# Editing a nanobody against a MoaD/ThiS family protein

Target, a MoaD/ThiS family protein from unclassified Elusimicrobiota: MAVFASGIMKGMKIKVKVMGTLIRPFGADEFDYDCPPAATVRQLLGALKYEPRHIPHIMACVNGELRHQDHALKAGDSVVLSVTVGGG

Starting nanobody, numbered sequentially: QVQLVESGGGLVQAGGSLRLSCAASGSTDGLDVMGWYRQAPGKQRDFLAVIDIDGYTAYADSVKGRFTISRDNAKNTAYLQMNSLKVEDTAVYYCAAFYPDNIEEWYWGQGTQVTVSS

Structure prediction before any mutation:
């Protein structure tokens, strides 16, 4: 097996897609993002440079399931971001 | 005020490699995200890659695996290593940068031409 795996860690690769009217970080609808391991959704949103006042209004679906912003991401996750739609 | 100067463009054969550099000068304290974009004639400016001051990166799917962004924070310089170049990569390549609290207000370089011949 991989003799070197212990003690060496790589960053976490995820796919990010931005939908609706949410501002596109970096000017792109979809991108592959390298971030540190164990980043939460909230930490991802900060790393993408969304303003703190906007972050509470952003929803995240991780692998097709709506998650709270404290949800920890894992390598290989697909994250879809959109603006929270107000209930009517 | 931030000034961005690109270098490293030129003519290269398909399958070849180029390394672009973007040096930032001026009021660079706190400058966070640096990135690369490109524009071919008659097309919109396309996102390629970004890297922030902490080293986190994002890539467009079209260049993932072929292009690598890096930066030297001491020099306020970002680099784009472009491998396995294709004729379709021919464009003007622009460096961009912004501060963390100003995601919609960008500084841009003047661009450097990359031409890939078959």
């Amino acid at each position: 097996m991989a003799v070197f795996a212990s003690g060496i860690m790589k960053g976490m690769k995820i796919k990010v897609k931005v939908m609706g009217t949410l501002i596109r970080p970096f000017g792109a609808d979809e991108f592959d993002y390298d971030c540190p391991p164990a980043a939460t959704v909230r930490q991802l949103l900060g790393a993408l440079k969304y303003e703190p006042r906007h972050i509470p209004h952003i929803m995240a679906c991780v692998n097709g399931e709506l998650r709270h912003q404290d949800h920890a991401l894992k390598a290989g996750d697909s994250v879809v971001l959109s603006v929270t739609v107000g209930g009517g | 005020q931030v000034q961005l100067v690109e270098s490293g463009g030129g003519l290269v054969q398909a399958g070849g490699s180029l390394r672009l550099s973007c040096a930032a000068s001026g009021s660079t304290d706190g400058l966070d995200v640096m990135g690369w974009y490109r524009q071919a004639p008659g097309k919109q400016r396309d996102f390629l890659a970004v890297i922030d001051i902490d080293g986190y990166t994002a890539y467009a799917d079209s260049v993932k695996g072929r292009f690598t962004i890096s930066r030297d924070n001491a020099k306020n310089t970002a680099y784009l290593q472009m491998n396995s170049l294709k004729v379709e990569d021919t464009a003007v390549y622009y460096c961009a940068a912004f501060y963390p609290d100003n995601i919609e207000e960008w500084y841009w370089g003047q661009g450097t031409q990359v031409t890939v011949s078959s």

Every structure and binding effect described here was predicted by computation, not measured.

## CDR2 and the base of CDR3

The first variant changed Y to K at position 56 and Y to H at position 59, both in the binder's CDR2. Y56 had packed against target Y33, C35 and P36, while Y59 had formed a backbone-to-backbone hydrogen bond with target D32. In simulations of the complex, the variant was predicted to bind far less favorably than the starting design. No reliable pose emerged. Lysine may be a poor substitute for a broad ring on this largely nonpolar patch, though the edits were not tested separately.

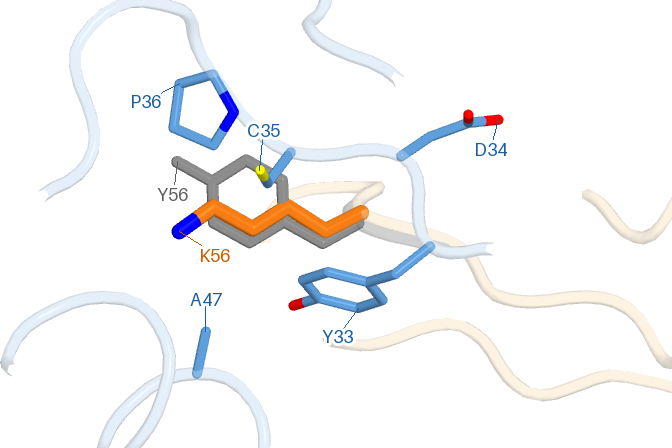
Y to K at position 56, laid onto the earlier pose near target Y33, C35 and P36, with the old side chain gray, the new one orange and target residues blue. Only one of the repeated predictions is pictured each time, with dashes for its possible hydrogen bonds; the text goes by what most predictions agree on, which may be fewer bonds.

Next came F to R at position 98, in CDR3, where the phenylalanine had rested against target F26. The predicted effect on binding was strongly positive, and this became the best design so far. R98 hydrogen-bonded to the backbone of target P25, and binder I103 gained contact with target Y50, although binder V33 and D52 lost their contacts with target K49. Arginine's long reach and hydrogen-bond donors probably suit an exposed backbone carbonyl on this loop.

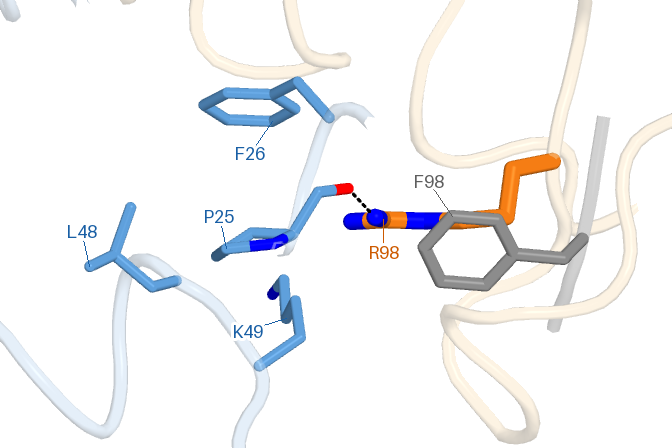
F to R at position 98, beside target P25 and F26.

On that background, a variant combined D to S at position 32, in CDR1, with V to I at position 50, in CDR2. The old residues had packed against target K49 and F26, respectively. With these edits in place, the binder was predicted to fall far short of the best design so far. I50 still met F26, but S32 made no lasting contact, and binder D61 sat near the like-charged target E30. Removing an acid beside the lysine or crowding F26 could explain the loss.

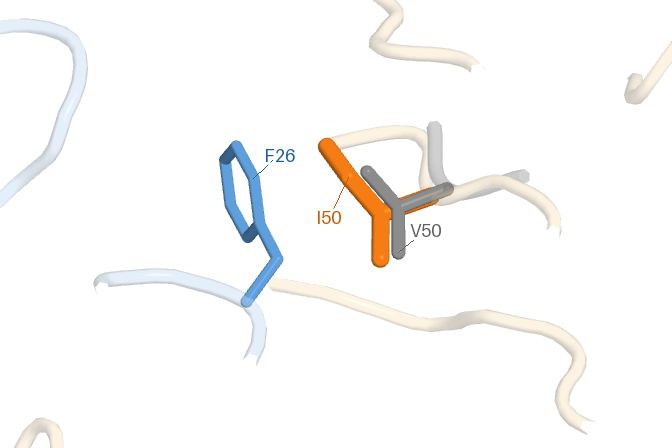
V to I at position 50, beside target F26.

Another variant changed I to M at position 53 and Y to P at position 59. I53 had made no stable contact, whereas Y59 had paired with the backbone of target D32. The modelled variant bound far less favorably than the best design so far, and its placement was uncertain. Proline lacks an amide hydrogen and restricts the chain, so it may have disrupted that pairing.

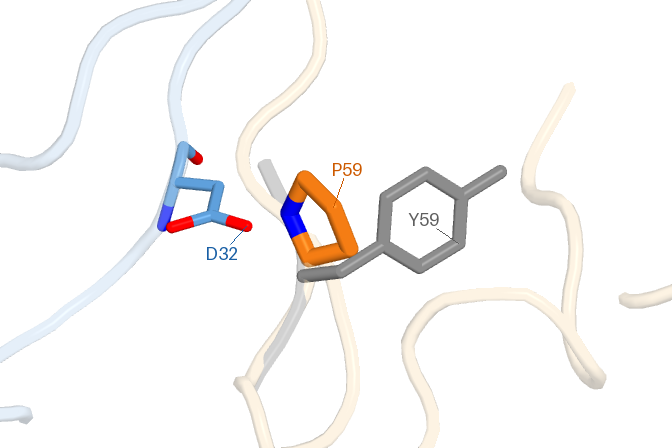
Y to P at position 59, beside target D32.

## CDR3 and the surface around target F26

The edit I to F at position 103 replaced a CDR3 residue nestled against target I23, K49 and Y50. Its predicted effect on binding was about neutral, so it was not kept. F103 added contact with target P25, and binder D52 regained its salt bridge to K49, but binder E104 lost contact with I23. The site seemed to accept a ring, with gains and losses perhaps cancelling.

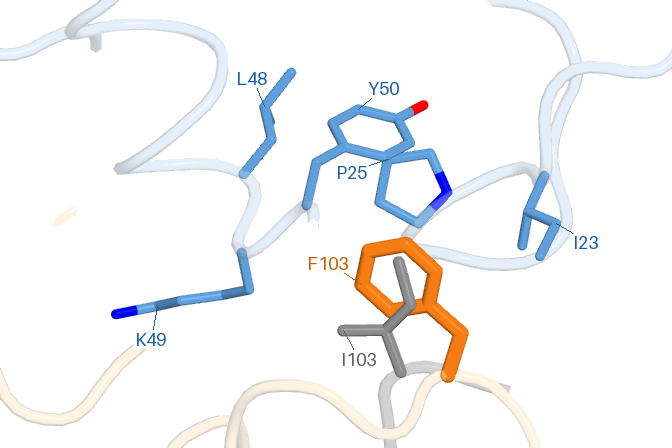
I to F at position 103, among target I23, P25, K49 and Y50.

V to L at position 50 was then paired with I to L at position 103, altering the residues against target F26 and against target I23, K49 and Y50. With both leucines in place, the binder was predicted to underperform the best design so far by a wide margin. It found no convincing pose. Both positions stayed hydrophobic, which suggests that shape mattered at one or both.

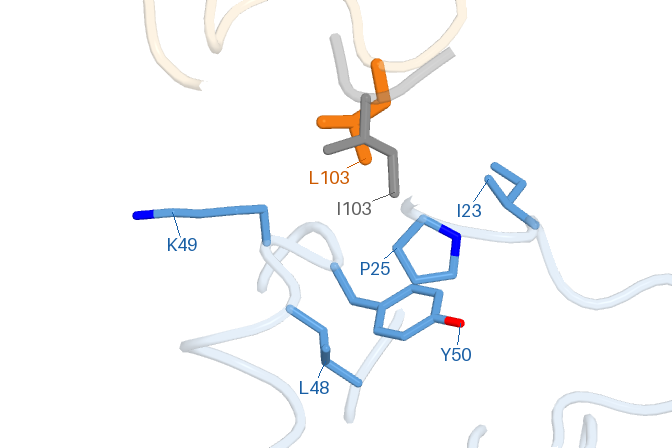
I to L at position 103, near target I23, P25, K49 and Y50.

## Along the target's strand

A to R at position 58 changed a CDR2 alanine tucked against target F26, F31 and Y33. In simulations, this variant was predicted to bind far less favorably than the best design so far. The complex could not be modelled with confidence. A long, charged side chain probably could not fit where a methyl group had sat among aromatic rings.

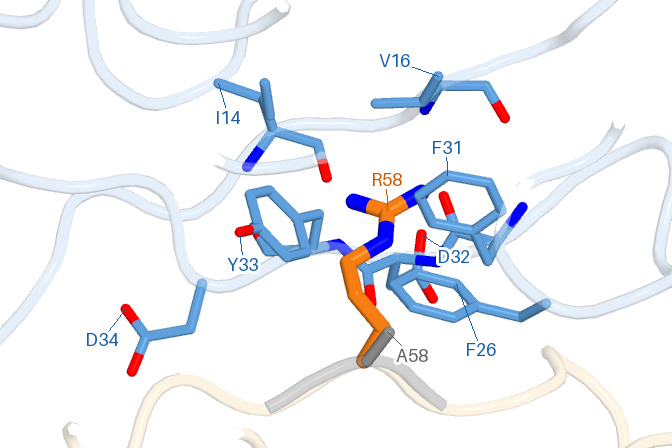
A to R at position 58, laid onto the earlier pose among target F26, F31 and Y33.

The next variant carried T to G at position 57 and I to N at position 103. T57 had bonded backbone to backbone with target D34, and I103 had lain against target I23, K49 and Y50. The computed effect on binding was strongly negative. G57 preserved the hydrogen bond, but N103 held no steady contact and binder E104 lost target I23. Lost hydrophobic packing was a plausible cause, though glycine's flexibility may have contributed.

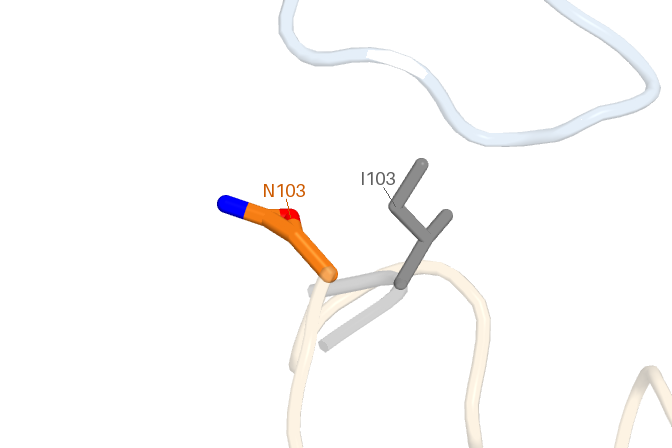
I to N at position 103, with the old binder laid onto the new pose and no target residue close enough to draw.

T to R at position 57 came with A to Y at position 58, changing the backbone partner of target D34 and the residue facing target F26, F31 and Y33. With this pair in place, the binder was expected to trail the best design so far badly. No dependable pose was found. Excess bulk at 58 would fit the earlier arginine result, but R57 could have shared the blame.

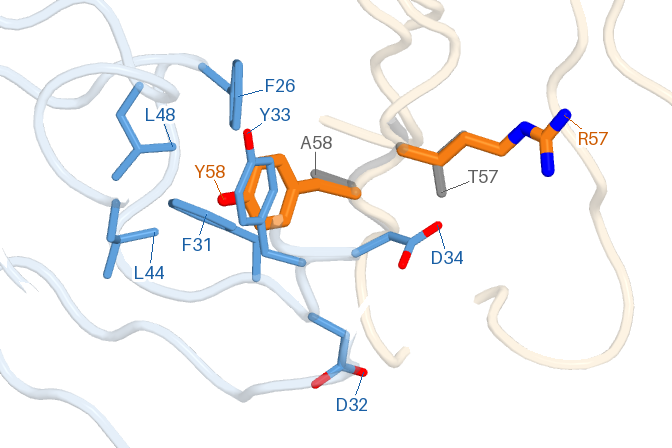
T to R at position 57 and A to Y at position 58, laid onto the earlier pose near target F26, F31, Y33 and D34.

## The rim and the middle of CDR2

A further variant changed D to S at position 54 and P to V at position 100. D54 had lacked a regular contact, and P100 had only grazed target K49. The modelled variant bound less favorably than the best design so far. S54 brushed target M9, while V100 made no consistent contact. These small shifts did not explain the decline.

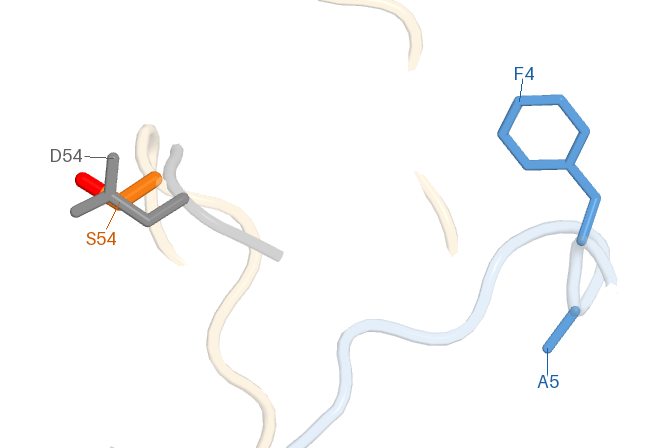
D to S at position 54, near target F4 and A5.

D to A at position 32 was combined with T to D at position 57. The old residues had packed on target K49 and paired with the backbone of target D34, respectively. The predicted effect on binding was strongly negative. A32 only skimmed K49, and binder I103 traded K49 for target P25. D57 kept the backbone bond and formed a salt bridge with target K13, but lay close to the negative D34. That repulsion, or the weaker hold on K49, may have outweighed the new bridge.

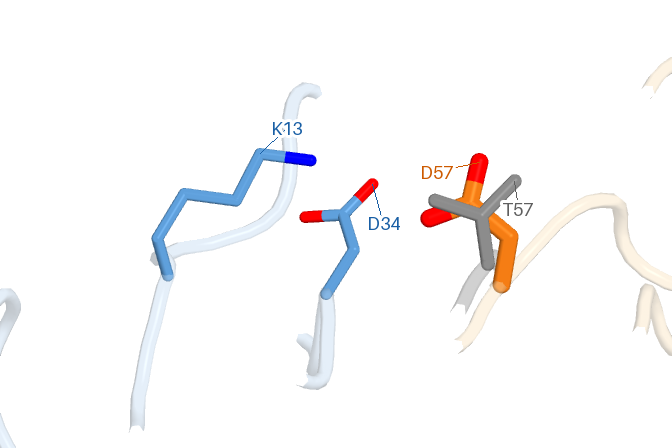
T to D at position 57, near target K13 and D34.

Next were V to R at position 50 and G to R at position 55. V50 had leaned on target F26, while G55 had no persistent partner. With both arginines in place, the binder was predicted to underperform the best design so far severely. Its pose was unresolved. A bulky charge beside F26 may have been costly, as may the loss of a flexible glycine in the loop.

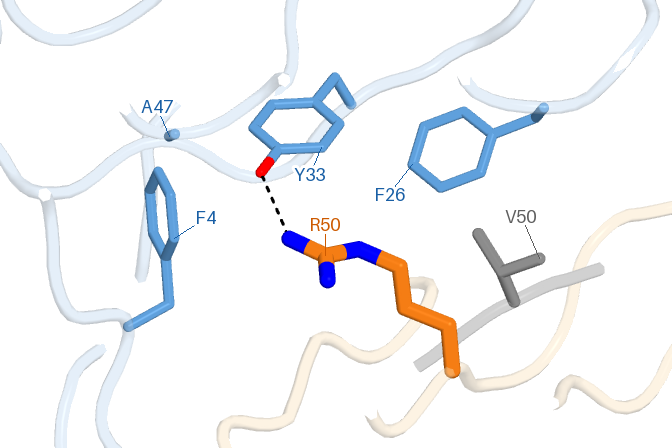
V to R at position 50, near target F26, Y33 and A47.

V to L at position 50 returned, now with D to E at position 52. V50 had packed against target F26, and D52 had lightly touched target Y33. In simulations, the variant was expected to bind far less favorably than the best design so far, and no trustworthy pose formed. Every replacement of V50 had accompanied a large predicted loss, suggesting a tight space, although none was tested alone.

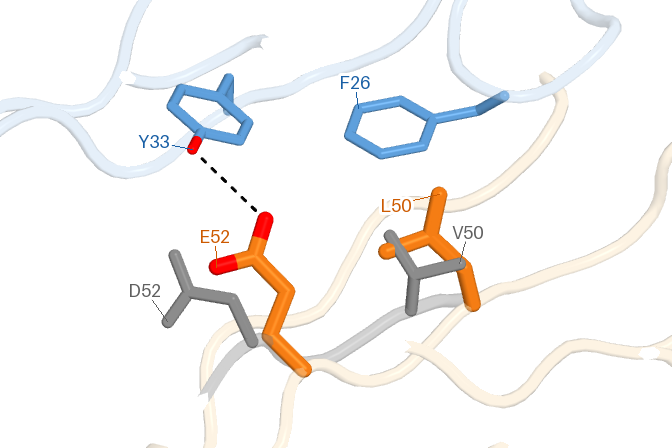
V to L at position 50 and D to E at position 52, near target F26 and Y33.

I to Y at position 53 was paired with Y to V at position 59. I53 had no settled contact, and Y59 had bonded to the backbone of target D32. The computed effect on binding was negative. Y53 found no partner, V59 retained the bond, and binder D61 approached target E30. Repulsion between those acids was possible, but the contacts offered no clear explanation.

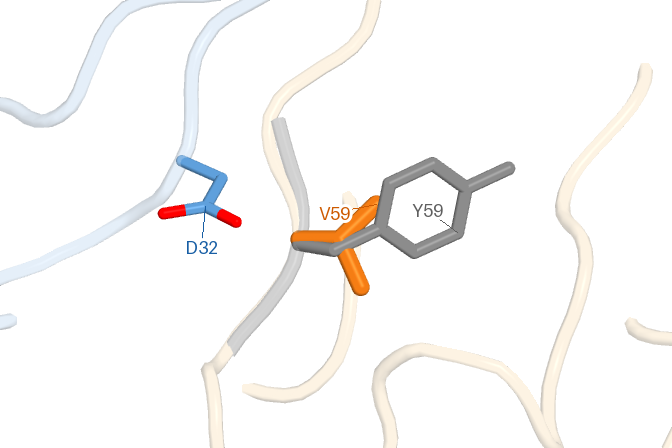
Y to V at position 59, beside target D32.

## The CDR3 tip and the strand pairing

Within CDR3, D to T at position 101 joined I to F at position 103. D101 had made no sustained contact, while I103 had packed against target I23, K49 and Y50. With these edits in place, the binder was predicted to outbind the best design so far, and both were carried forward. T101 grazed target E51, and F103 added target P25. Binder F47 reached target F31, and binder D52 again formed a salt bridge with K49. Since F103 alone had been about neutral, the gain probably needed T101, which removed a negative charge near E51.

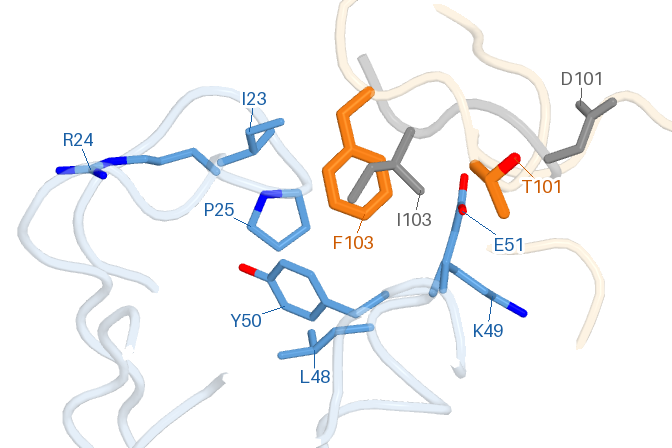
D to T at position 101 and I to F at position 103, near target I23, P25, K49, Y50 and E51.

From this design, a variant changed A to P at position 58 and F to M at position 103. A58 had faced target F26, F31 and Y33, and F103 had covered target I23, P25, K49 and Y50. The modelled variant bound far less favorably than the best design so far and lacked a credible pose. Proline may have distorted the paired strand, and flexible methionine may have packed less well than the ring.

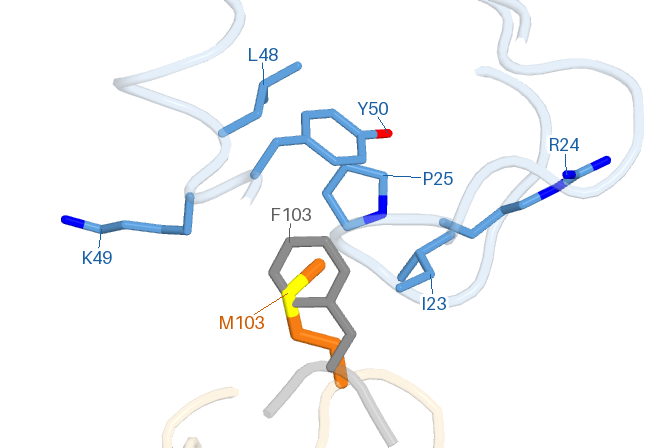
F to M at position 103, near target I23, P25, K49 and Y50.

A to K at position 58 was tried alone, again replacing the methyl group among target F26, F31 and Y33. The predicted effect on binding was strongly negative. The binder could not be placed reliably. Like arginine, lysine was probably too long and too polar for this aromatic pocket.

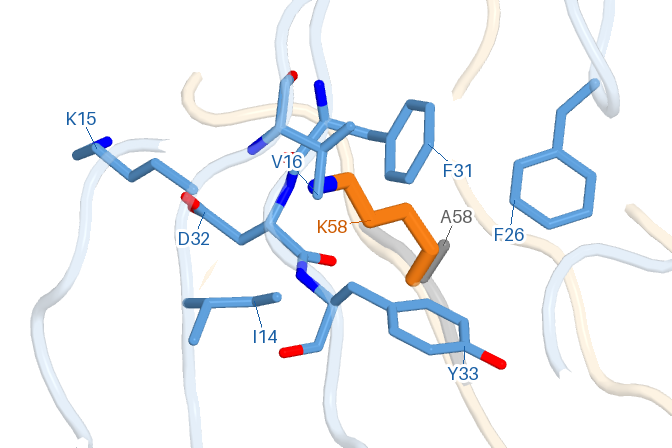
A to K at position 58, laid onto the earlier pose among target F26, F31 and Y33.

Y to M at position 59 replaced the backbone partner of target D32. With methionine in place, the binder was predicted to roughly match the best design so far, and the edit was not kept. The hydrogen bond survived, binder Y56 gained target A47, and binder F47 lost target F31. The tyrosine ring thus seemed dispensable, perhaps because this contact ran through the main chain.

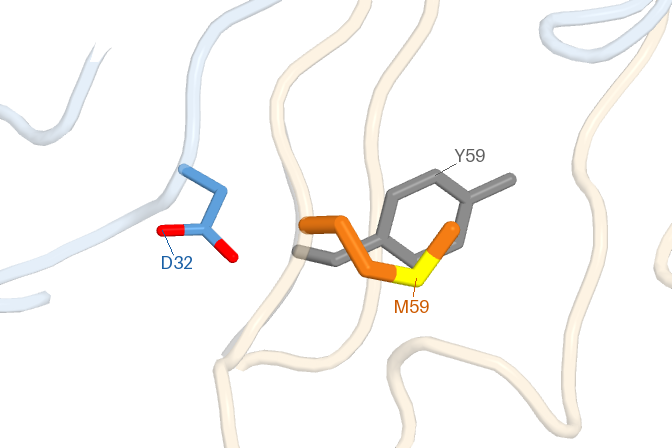
Y to M at position 59, beside target D32.

T to A at position 57 was combined with P to G at position 100. T57 had paired with the backbone of target D34, and P100 had brushed target K49. In simulations, the variant was predicted to bind more favorably than the best design so far, and both edits were kept. A57 maintained the backbone bond and G100 still only grazed K49, but binder D32 and T101 now packed against that lysine. Glycine may have let CDR3 settle closer, although neither edit was isolated.

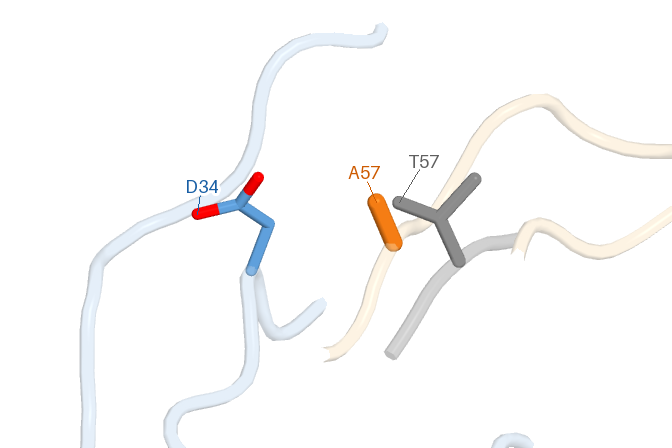
T to A at position 57, beside target D34.

## What the predictions favor

That last variant was the best overall, with a confidently modelled interface and far better predicted binding than the start. It carried A57, R98, G100, T101 and F103.

Final design: QVQLVESGGGLVQAGGSLRLSCAASGSTDGLDVMGWYRQAPGKQRDFLAVIDIDGYAAYADSVKGRFTISRDNAKNTAYLQMNSLKVEDTAVYYCAARYGTNFEEWYWGQGTQVTVSS

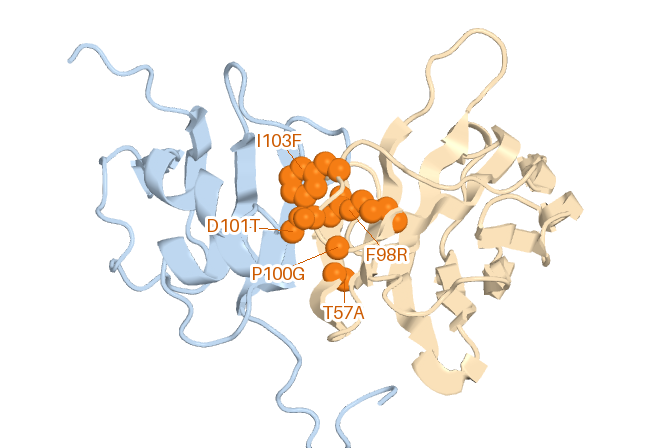
The final complex, with the target pale blue, the binder pale orange and side chains that differ from the start as orange spheres.

The predictions favored a CDR2 backbone paired with target D34 and D32 through binder positions 57 and 59. Alanine at 57 and tyrosine or methionine at 59 suited this pairing. Beside target F26, they favored small nonpolar side chains, valine at 50 and alanine at 58. The best design also retained aromatic binder F47 against that residue and Y56 against target Y33, C35 and P36.

In CDR3, the clearest predicted gain came from arginine at 98, bonded to the backbone of target P25. Position 103 suited isoleucine or phenylalanine against target I23, K49 and Y50. Neutral threonine at 101 and glycine at 100 were favored in their combinations, and the acidic binder D32 and D52 formed salt bridges with target K49.

The predictions argued most directly against long, charged residues at 58. With less certainty, because those edits came in pairs, they also disfavored enlarging V50, putting proline at 58 or 59, placing an acid at 57 or a small polar residue at 103, and removing binder D32 or the ring at 56.